Biochemist: What are we starting from?

Structural biologist: A nanobody against a Streptomyces 4Fe-4S Wbl-type domain-containing protein. Nothing has been assayed, so all structures and binding effects are a model's predictions.

Biochemist: The target sequence is MHTAADLLPVPKLDGLTDQQARGATCVWDETPLTATTAIDLGERTATEGRRCFPRACRPCAMRKAMDALLAHNGSCEQCVDDHTQCPTGLGLVRAVREARW

The starting nanobody, numbered sequentially along its chain, is QVQLAESGGGLVQPGGSLRLSCSASGGDLDFPFMGWYRQAPGKQRELVASIQIGGVDTTNYADSVKGRFTISRDNVEKRVYLEMNNLKPEDTAVYYCNALNDYAFYWGQGTQVTVSS

Predicted starting complex, target first:
């Protein structure tokens, strides 16, 4: 089962700072993160084999989830007709909600 | 449950202006997001303008409408507006209101905007 965070557009791994790659700062705005403030974007492996643990602050996660939803929302026939039948649309709605709280 | 209703569309000459309005009723009207999409014949529905509700509201616009269109909202009346100025023939489309609450997103029925000589 994919988490809602798996739908978010993580930046290229080779462009991350060491702190971003360790999950200590937000991958989008470099805000320092704690367990209660971080959204986990899932472990990734860079081309050279380096394991990365990208995380984001809630404001950035909210913005990225909203942007992804808005892009998907209008281009997906299922979401225009009945979003409850679209796993991607539902996942993005959940990602937005989770980033708000 | 939630219902969105658009108004304000019509026929206008190039360079003209229109103001679209969207009202919401029923259900849970706490919308962290409201926006306007448009769909021209043969094209996918595209985002035109959005307003994200937070500590400070954030607006976004498609590049093709920046500087000409303005989105705003009335949170008390649960309405969102799109002021469209300096309209061009390529703005011709059905315009749809879109809103997101904690449970789902919703579409209105659409209002036709036609920009023609």

How does it sit?

Structural biologist: Against a mostly helical surface. In CDR3, Leu100 and Phe105 cover a hydrophobic patch around the target's Leu69 and Val93, while Asp102 pairs with target Arg100. Phe33 in CDR1 rests on target Met66 and Leu70, and framework residues Tyr37 and Trp107 meet target Asn73.

Biochemist: How does S50E with L100F and F105L look for binding?

Structural biologist: Poor; predicted binding deteriorates, and no reliable pose emerges. The mutant reshapes both CDR3 side chains on the hydrophobic patch and adds a charge in CDR2. Any of these could be responsible.

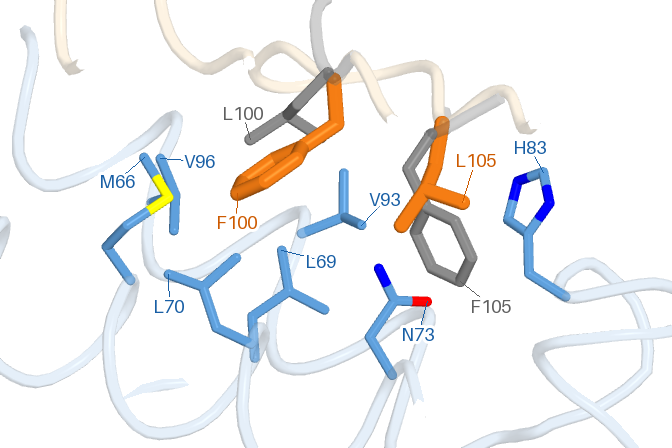
F105L and L100F, laid onto the parent's pose near target Met66, Leu69 and Val93, with old side chains gray, new ones orange and target residues blue. Only one of the repeated predictions is pictured each time, with dashes for its possible hydrogen bonds; the description keeps to bonds found in a majority of the models.

Biochemist: Which binds more tightly, the parent sequence or the F33Y, S50L, F105Y mutant?

Structural biologist: The parent, by prediction; the mutant cannot be placed with confidence. Both phenylalanines lie against largely nonpolar surface, where an added hydroxyl may be costly, but Leu50 could also be at fault.

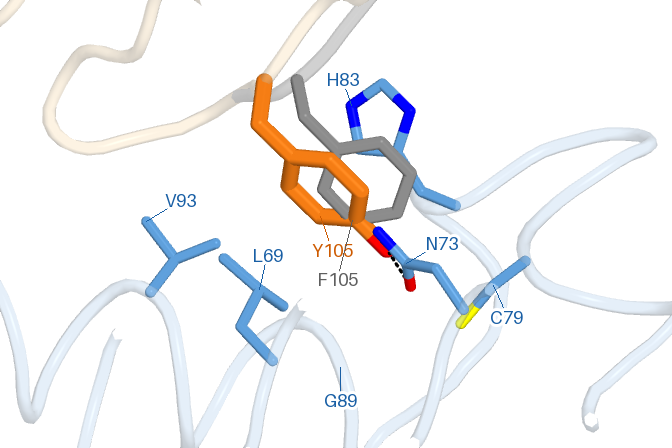
F105Y beside target Leu69, Asn73, His83 and Val93.

Biochemist: Should I worry that G55I might wreck binding?

Structural biologist: No, it seems to leave predicted binding alone. Neither glycine nor isoleucine at this CDR2 position keeps contact with the target.

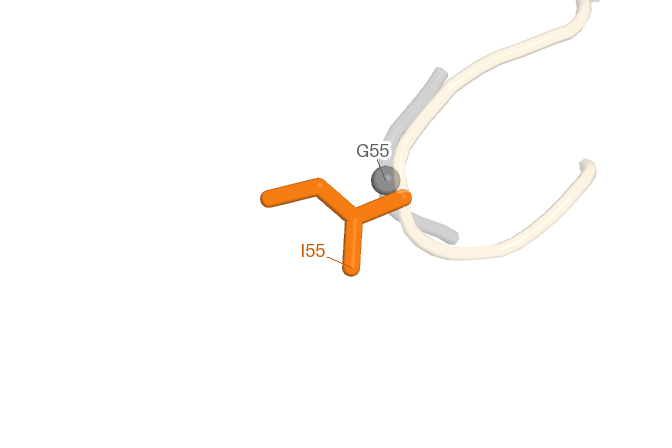
G55I, with no target residue close enough to draw.

Biochemist: Does N98L with D102S and A104L improve or worsen binding?

Structural biologist: Neither; it looks neutral in the model. Leu98 gives up a hydrogen bond to target Asn73. Ser102 loses the Arg100 salt bridge, but its backbone bonds to target Arg97. Leu104 leans on target His83, as alanine does. Losses and gains may cancel.

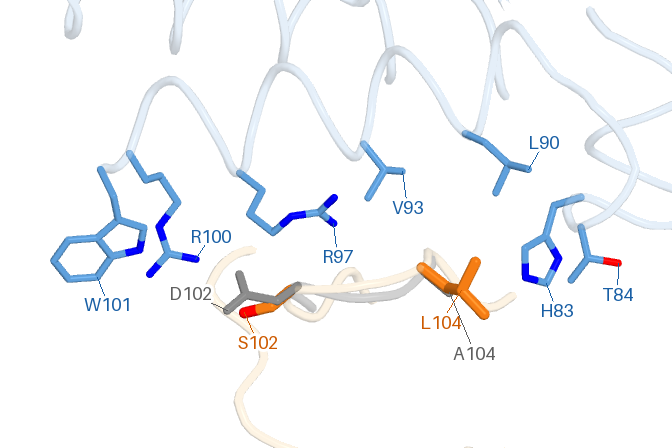
D102S and A104L near target His83, Arg97 and Arg100.

Biochemist: Briefly, what is the expected effect of S50N?

Structural biologist: Essentially none. Ser50 has no lasting target contact, and asparagine only grazes target Leu70.

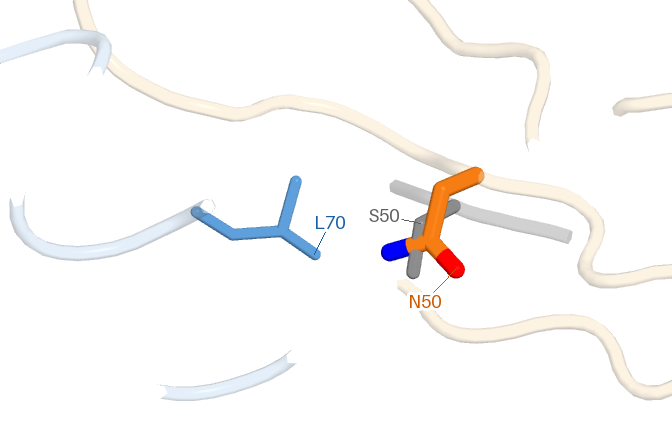
S50N beside target Leu70.

Biochemist: Does P32L with L100N and Y103V weaken the interaction?

Structural biologist: No, the modelled interaction is essentially unaffected. Leu32 rests on target Arg100 like the proline, and position 103 stays marginal. Asn100 loses most of leucine's hydrophobic packing, and the contacts don't explain why that goes unpunished.

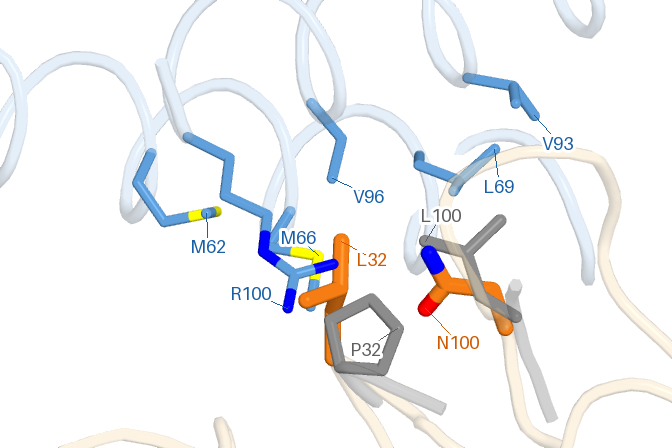
L100N and P32L near target Met66, Leu69, Val96 and Arg100.

Biochemist: How does Q52E with Y103W and F105L look?

Structural biologist: Promising: predicted binding improves, and this becomes the parent sequence. Gln52 packs on target Met66, whereas Glu52 forms a salt bridge with target Arg63. Trp103 brushes target Arg97, and the smaller Leu105 keeps only Leu69 and Asn73. The charge pair is a plausible cause, though nothing isolates it.

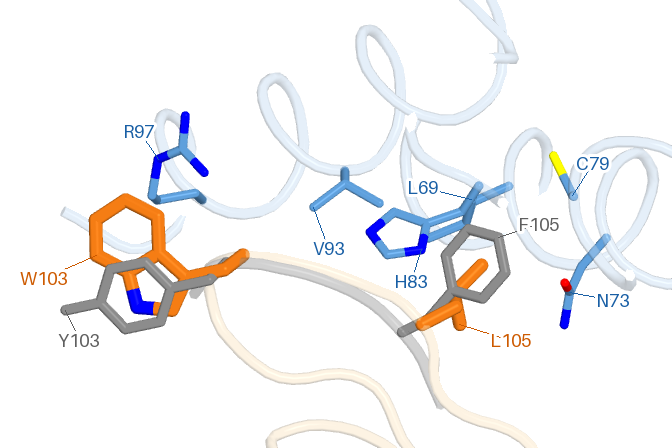
F105L and Y103W near target Leu69, Asn73, His83 and Arg97.

Biochemist: Compare L105G with that parent. Which binds more tightly?

Structural biologist: The parent is predicted to, and the mutant has no dependable pose. Glycine removes the side chain lying against target Leu69 and Asn73, probably leaving a gap and loosening CDR3.

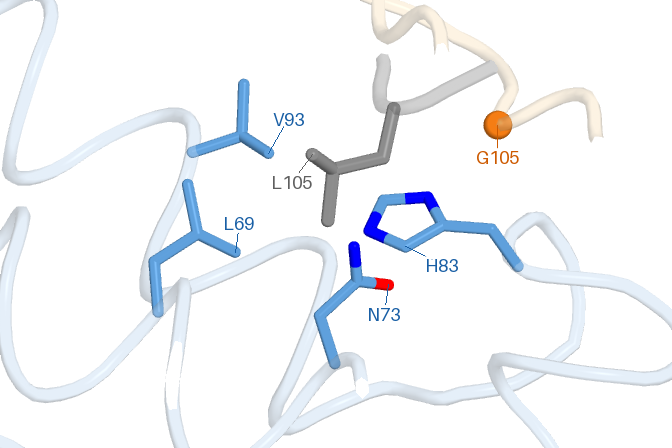
L105G near target Leu69, Asn73, His83 and Val93.

Biochemist: I'm worried about L100Q. Should I be?

Structural biologist: Yes, binding is predicted to worsen, with no convincing pose. Leu100 nestles among target Met66, Leu69 and Val93, where an amide would find few partners. Yet asparagine is tolerated here in a different combination, so polarity alone is an incomplete explanation.

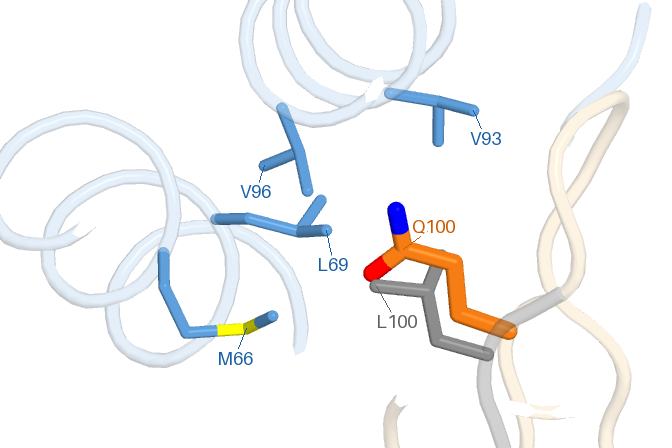
L100Q beside target Met66, Leu69, Val93 and Val96.

Biochemist: Does F33Q improve or worsen binding?

Structural biologist: It greatly improves predicted binding and is carried forward. Glutamine packs on the same target residues, Met66 and Leu70. Nearby, the binder's Leu47 and Tyr37 gain contacts with Leu70, while Tyr37 and Asn98 lose hydrogen bonds to target Asn73. A slimmer side chain may let the framework settle differently, but the contacts hardly explain so large a gain.

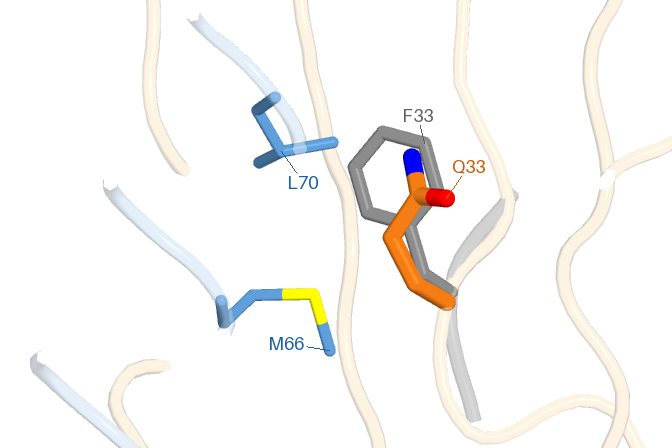
F33Q beside target Met66 and Leu70.

Biochemist: In short, what should I expect from A104N?

Structural biologist: No appreciable effect on predicted binding, so the parent stays. Asparagine adds a hydrogen bond to target His83 and keeps alanine's packing. The bond may only repay the cost of shedding water.

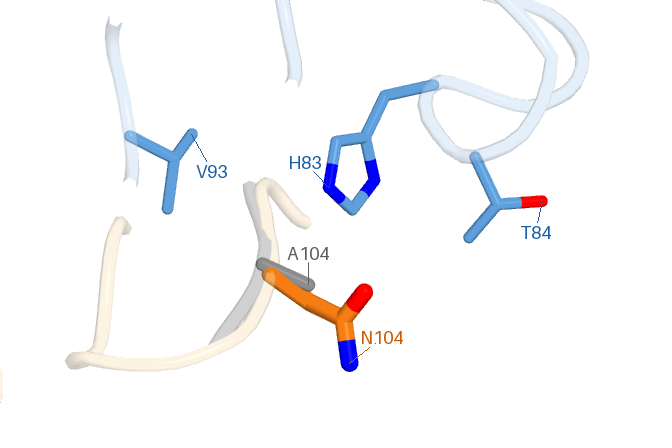
A104N near target His83, Thr84 and Val93.

Biochemist: Does Q33L with W103N and L105A weaken the interaction?

Structural biologist: Yes, severely in the prediction, and no trustworthy pose remains. The mutant gives up Gln33, Trp103's light contacts and Leu105's packing on target Asn73. Both earlier single substitutions, F33Q and L105G, suggest sensitive positions, but the blame can't be divided.

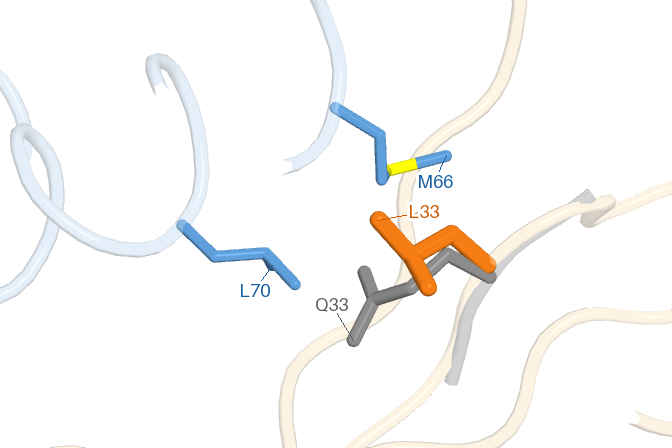
Q33L, laid onto the parent's pose beside target Met66 and Leu70.

Biochemist: How does F31L with Q33F and L105F look?

Structural biologist: Very poor; predicted binding falls sharply. Position 31 stays off the target, Phe33 lies on Met66 and Leu70, and Phe105 regains its broad footprint from Leu69 to Val93. More contact evidently guarantees nothing. Reversing F33Q is my main suspect, given that substitution's effect alone.

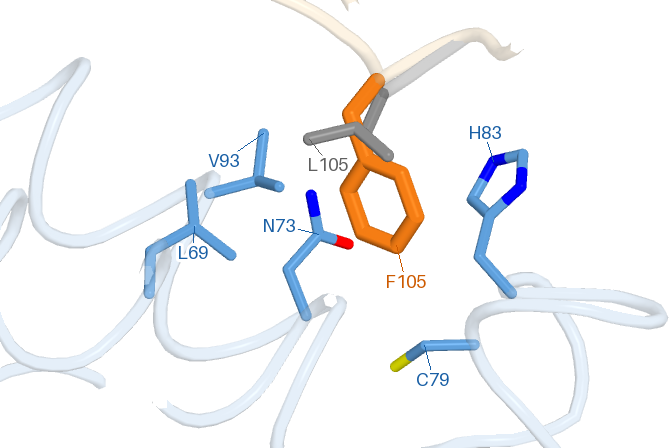
L105F among target Leu69, Asn73, Cys79, His83 and Val93.

Biochemist: Which binds more tightly, the Q33V, S50R, V56E mutant or the parent?

Structural biologist: The parent, by a wide predicted margin; the mutant's placement is uncertain. Valine is shorter than Gln33, arginine may crowd target Leu70, and Glu56 adds charge at a position that is off the interface in the parent. Their effects can't be separated.

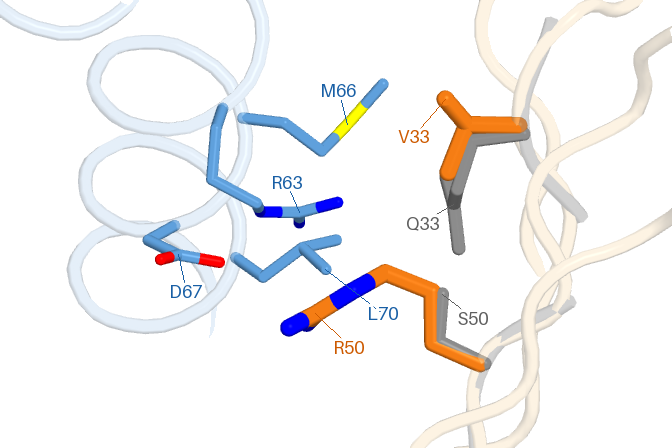
Q33V and S50R, laid onto the parent's pose near target Arg63, Met66, Asp67 and Leu70.

Biochemist: Should I worry about L29S with P32I and A104N?

Structural biologist: No, predicted binding is enhanced, and this becomes the parent sequence. Position 29 stays clear of the target, Ile32 takes over proline's contact with target Arg100, and Asn104 bonds to His83. Elsewhere, the binder's Arg45 gains a salt bridge to target Glu77, while Leu105 leaves Asn73. A104N alone is neutral, so the CDR1 substitutions probably contribute, perhaps by reshaping that loop.

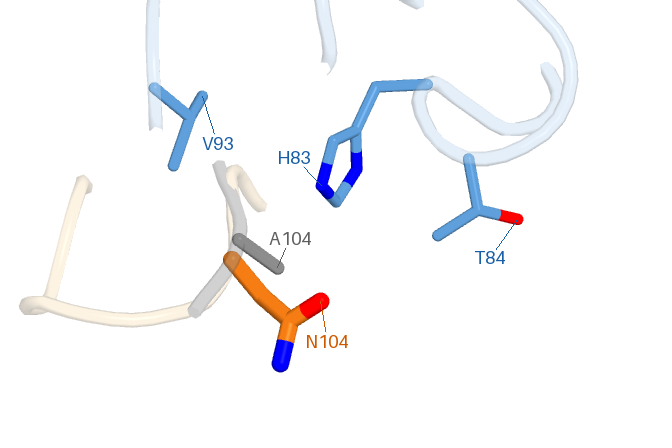
A104N beside target His83, Thr84 and Val93.

Biochemist: Does L105F by itself improve or worsen binding?

Structural biologist: Neither; it is predicted to be neutral, and leucine stays. Phenylalanine reaches target Asn73 as well as His83, but the binder's Tyr37 loses Asn73 and the Arg45 salt bridge disappears. That tolerance fits position 33 being the problem in the F31L, Q33F, L105F mutant.

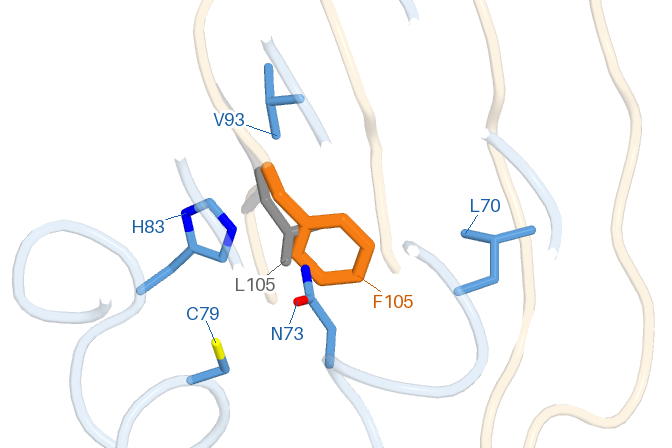
L105F near target Asn73, Cys79, His83 and Val93.

Biochemist: And the short answer for S50M?

Structural biologist: It is expected to diminish binding. Methionine packs on target Leu70, which serine only skims, but the binder's Tyr37 loses target Gly74 and Trp107 loses its bond to the Cys79 backbone. The extra bulk may push the framework out of place.

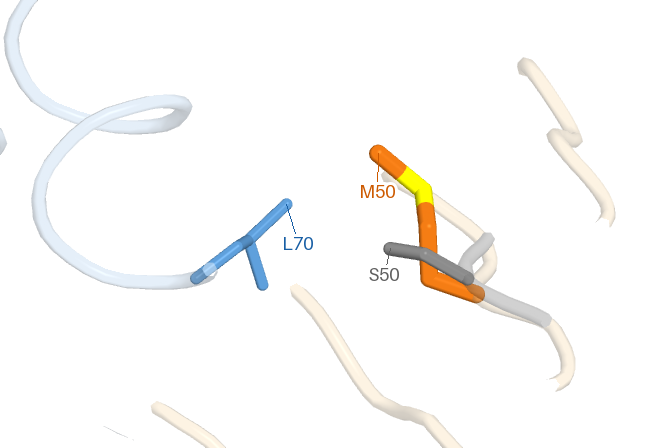
S50M beside target Leu70.

Biochemist: Which design comes out best overall?

Structural biologist: The one carrying L29S, P32I, F33Q, Q52E, Y103W, A104N and F105L. Its predicted binding is far better than the starting design's, though the interface is modelled with only moderate confidence.

Its sequence is QVQLAESGGGLVQPGGSLRLSCSASGGDSDFIQMGWYRQAPGKQRELVASIEIGGVDTTNYADSVKGRFTISRDNVEKRVYLEMNNLKPEDTAVYYCNALNDWNLYWGQGTQVTVSS

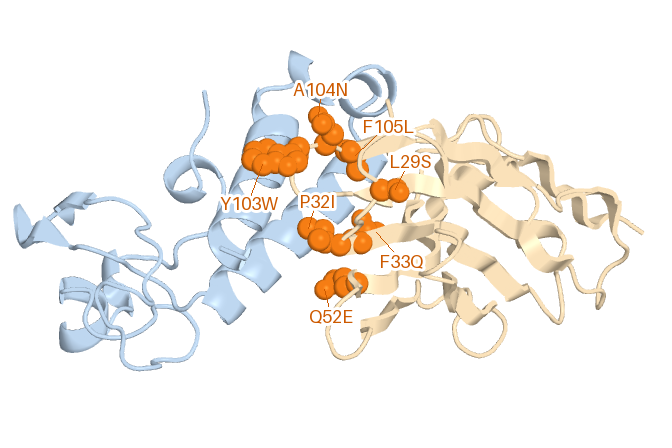
The final complex, with the target pale blue, the binder pale orange and side chains that differ from the start as orange spheres.

Biochemist: So what does this target want from a binder?

Structural biologist: The predictions favor glutamine at binder position 33, against target Met66; that is the clearest single gain. They favor keeping Leu100 on the Met66, Leu69 and Val93 patch, a substantial hydrophobic side chain such as leucine or phenylalanine at 105, and a small residue at 50.

Around that core, the best design pairs Glu52 with target Arg63, Asp102 with Arg100 and Arg45 with Glu77, though no mutant tests these pairs singly. Ile32 and Trp103 lie on target arginines, position 104 accepts several side chains at His83, and framework Tyr37, Leu47 and Trp107 hold the stretch from Leu70 to Val80.

The predictions argue against phenylalanine at 33, glutamine at 100, glycine at 105 and bulk at 50, even when that bulk adds a contact.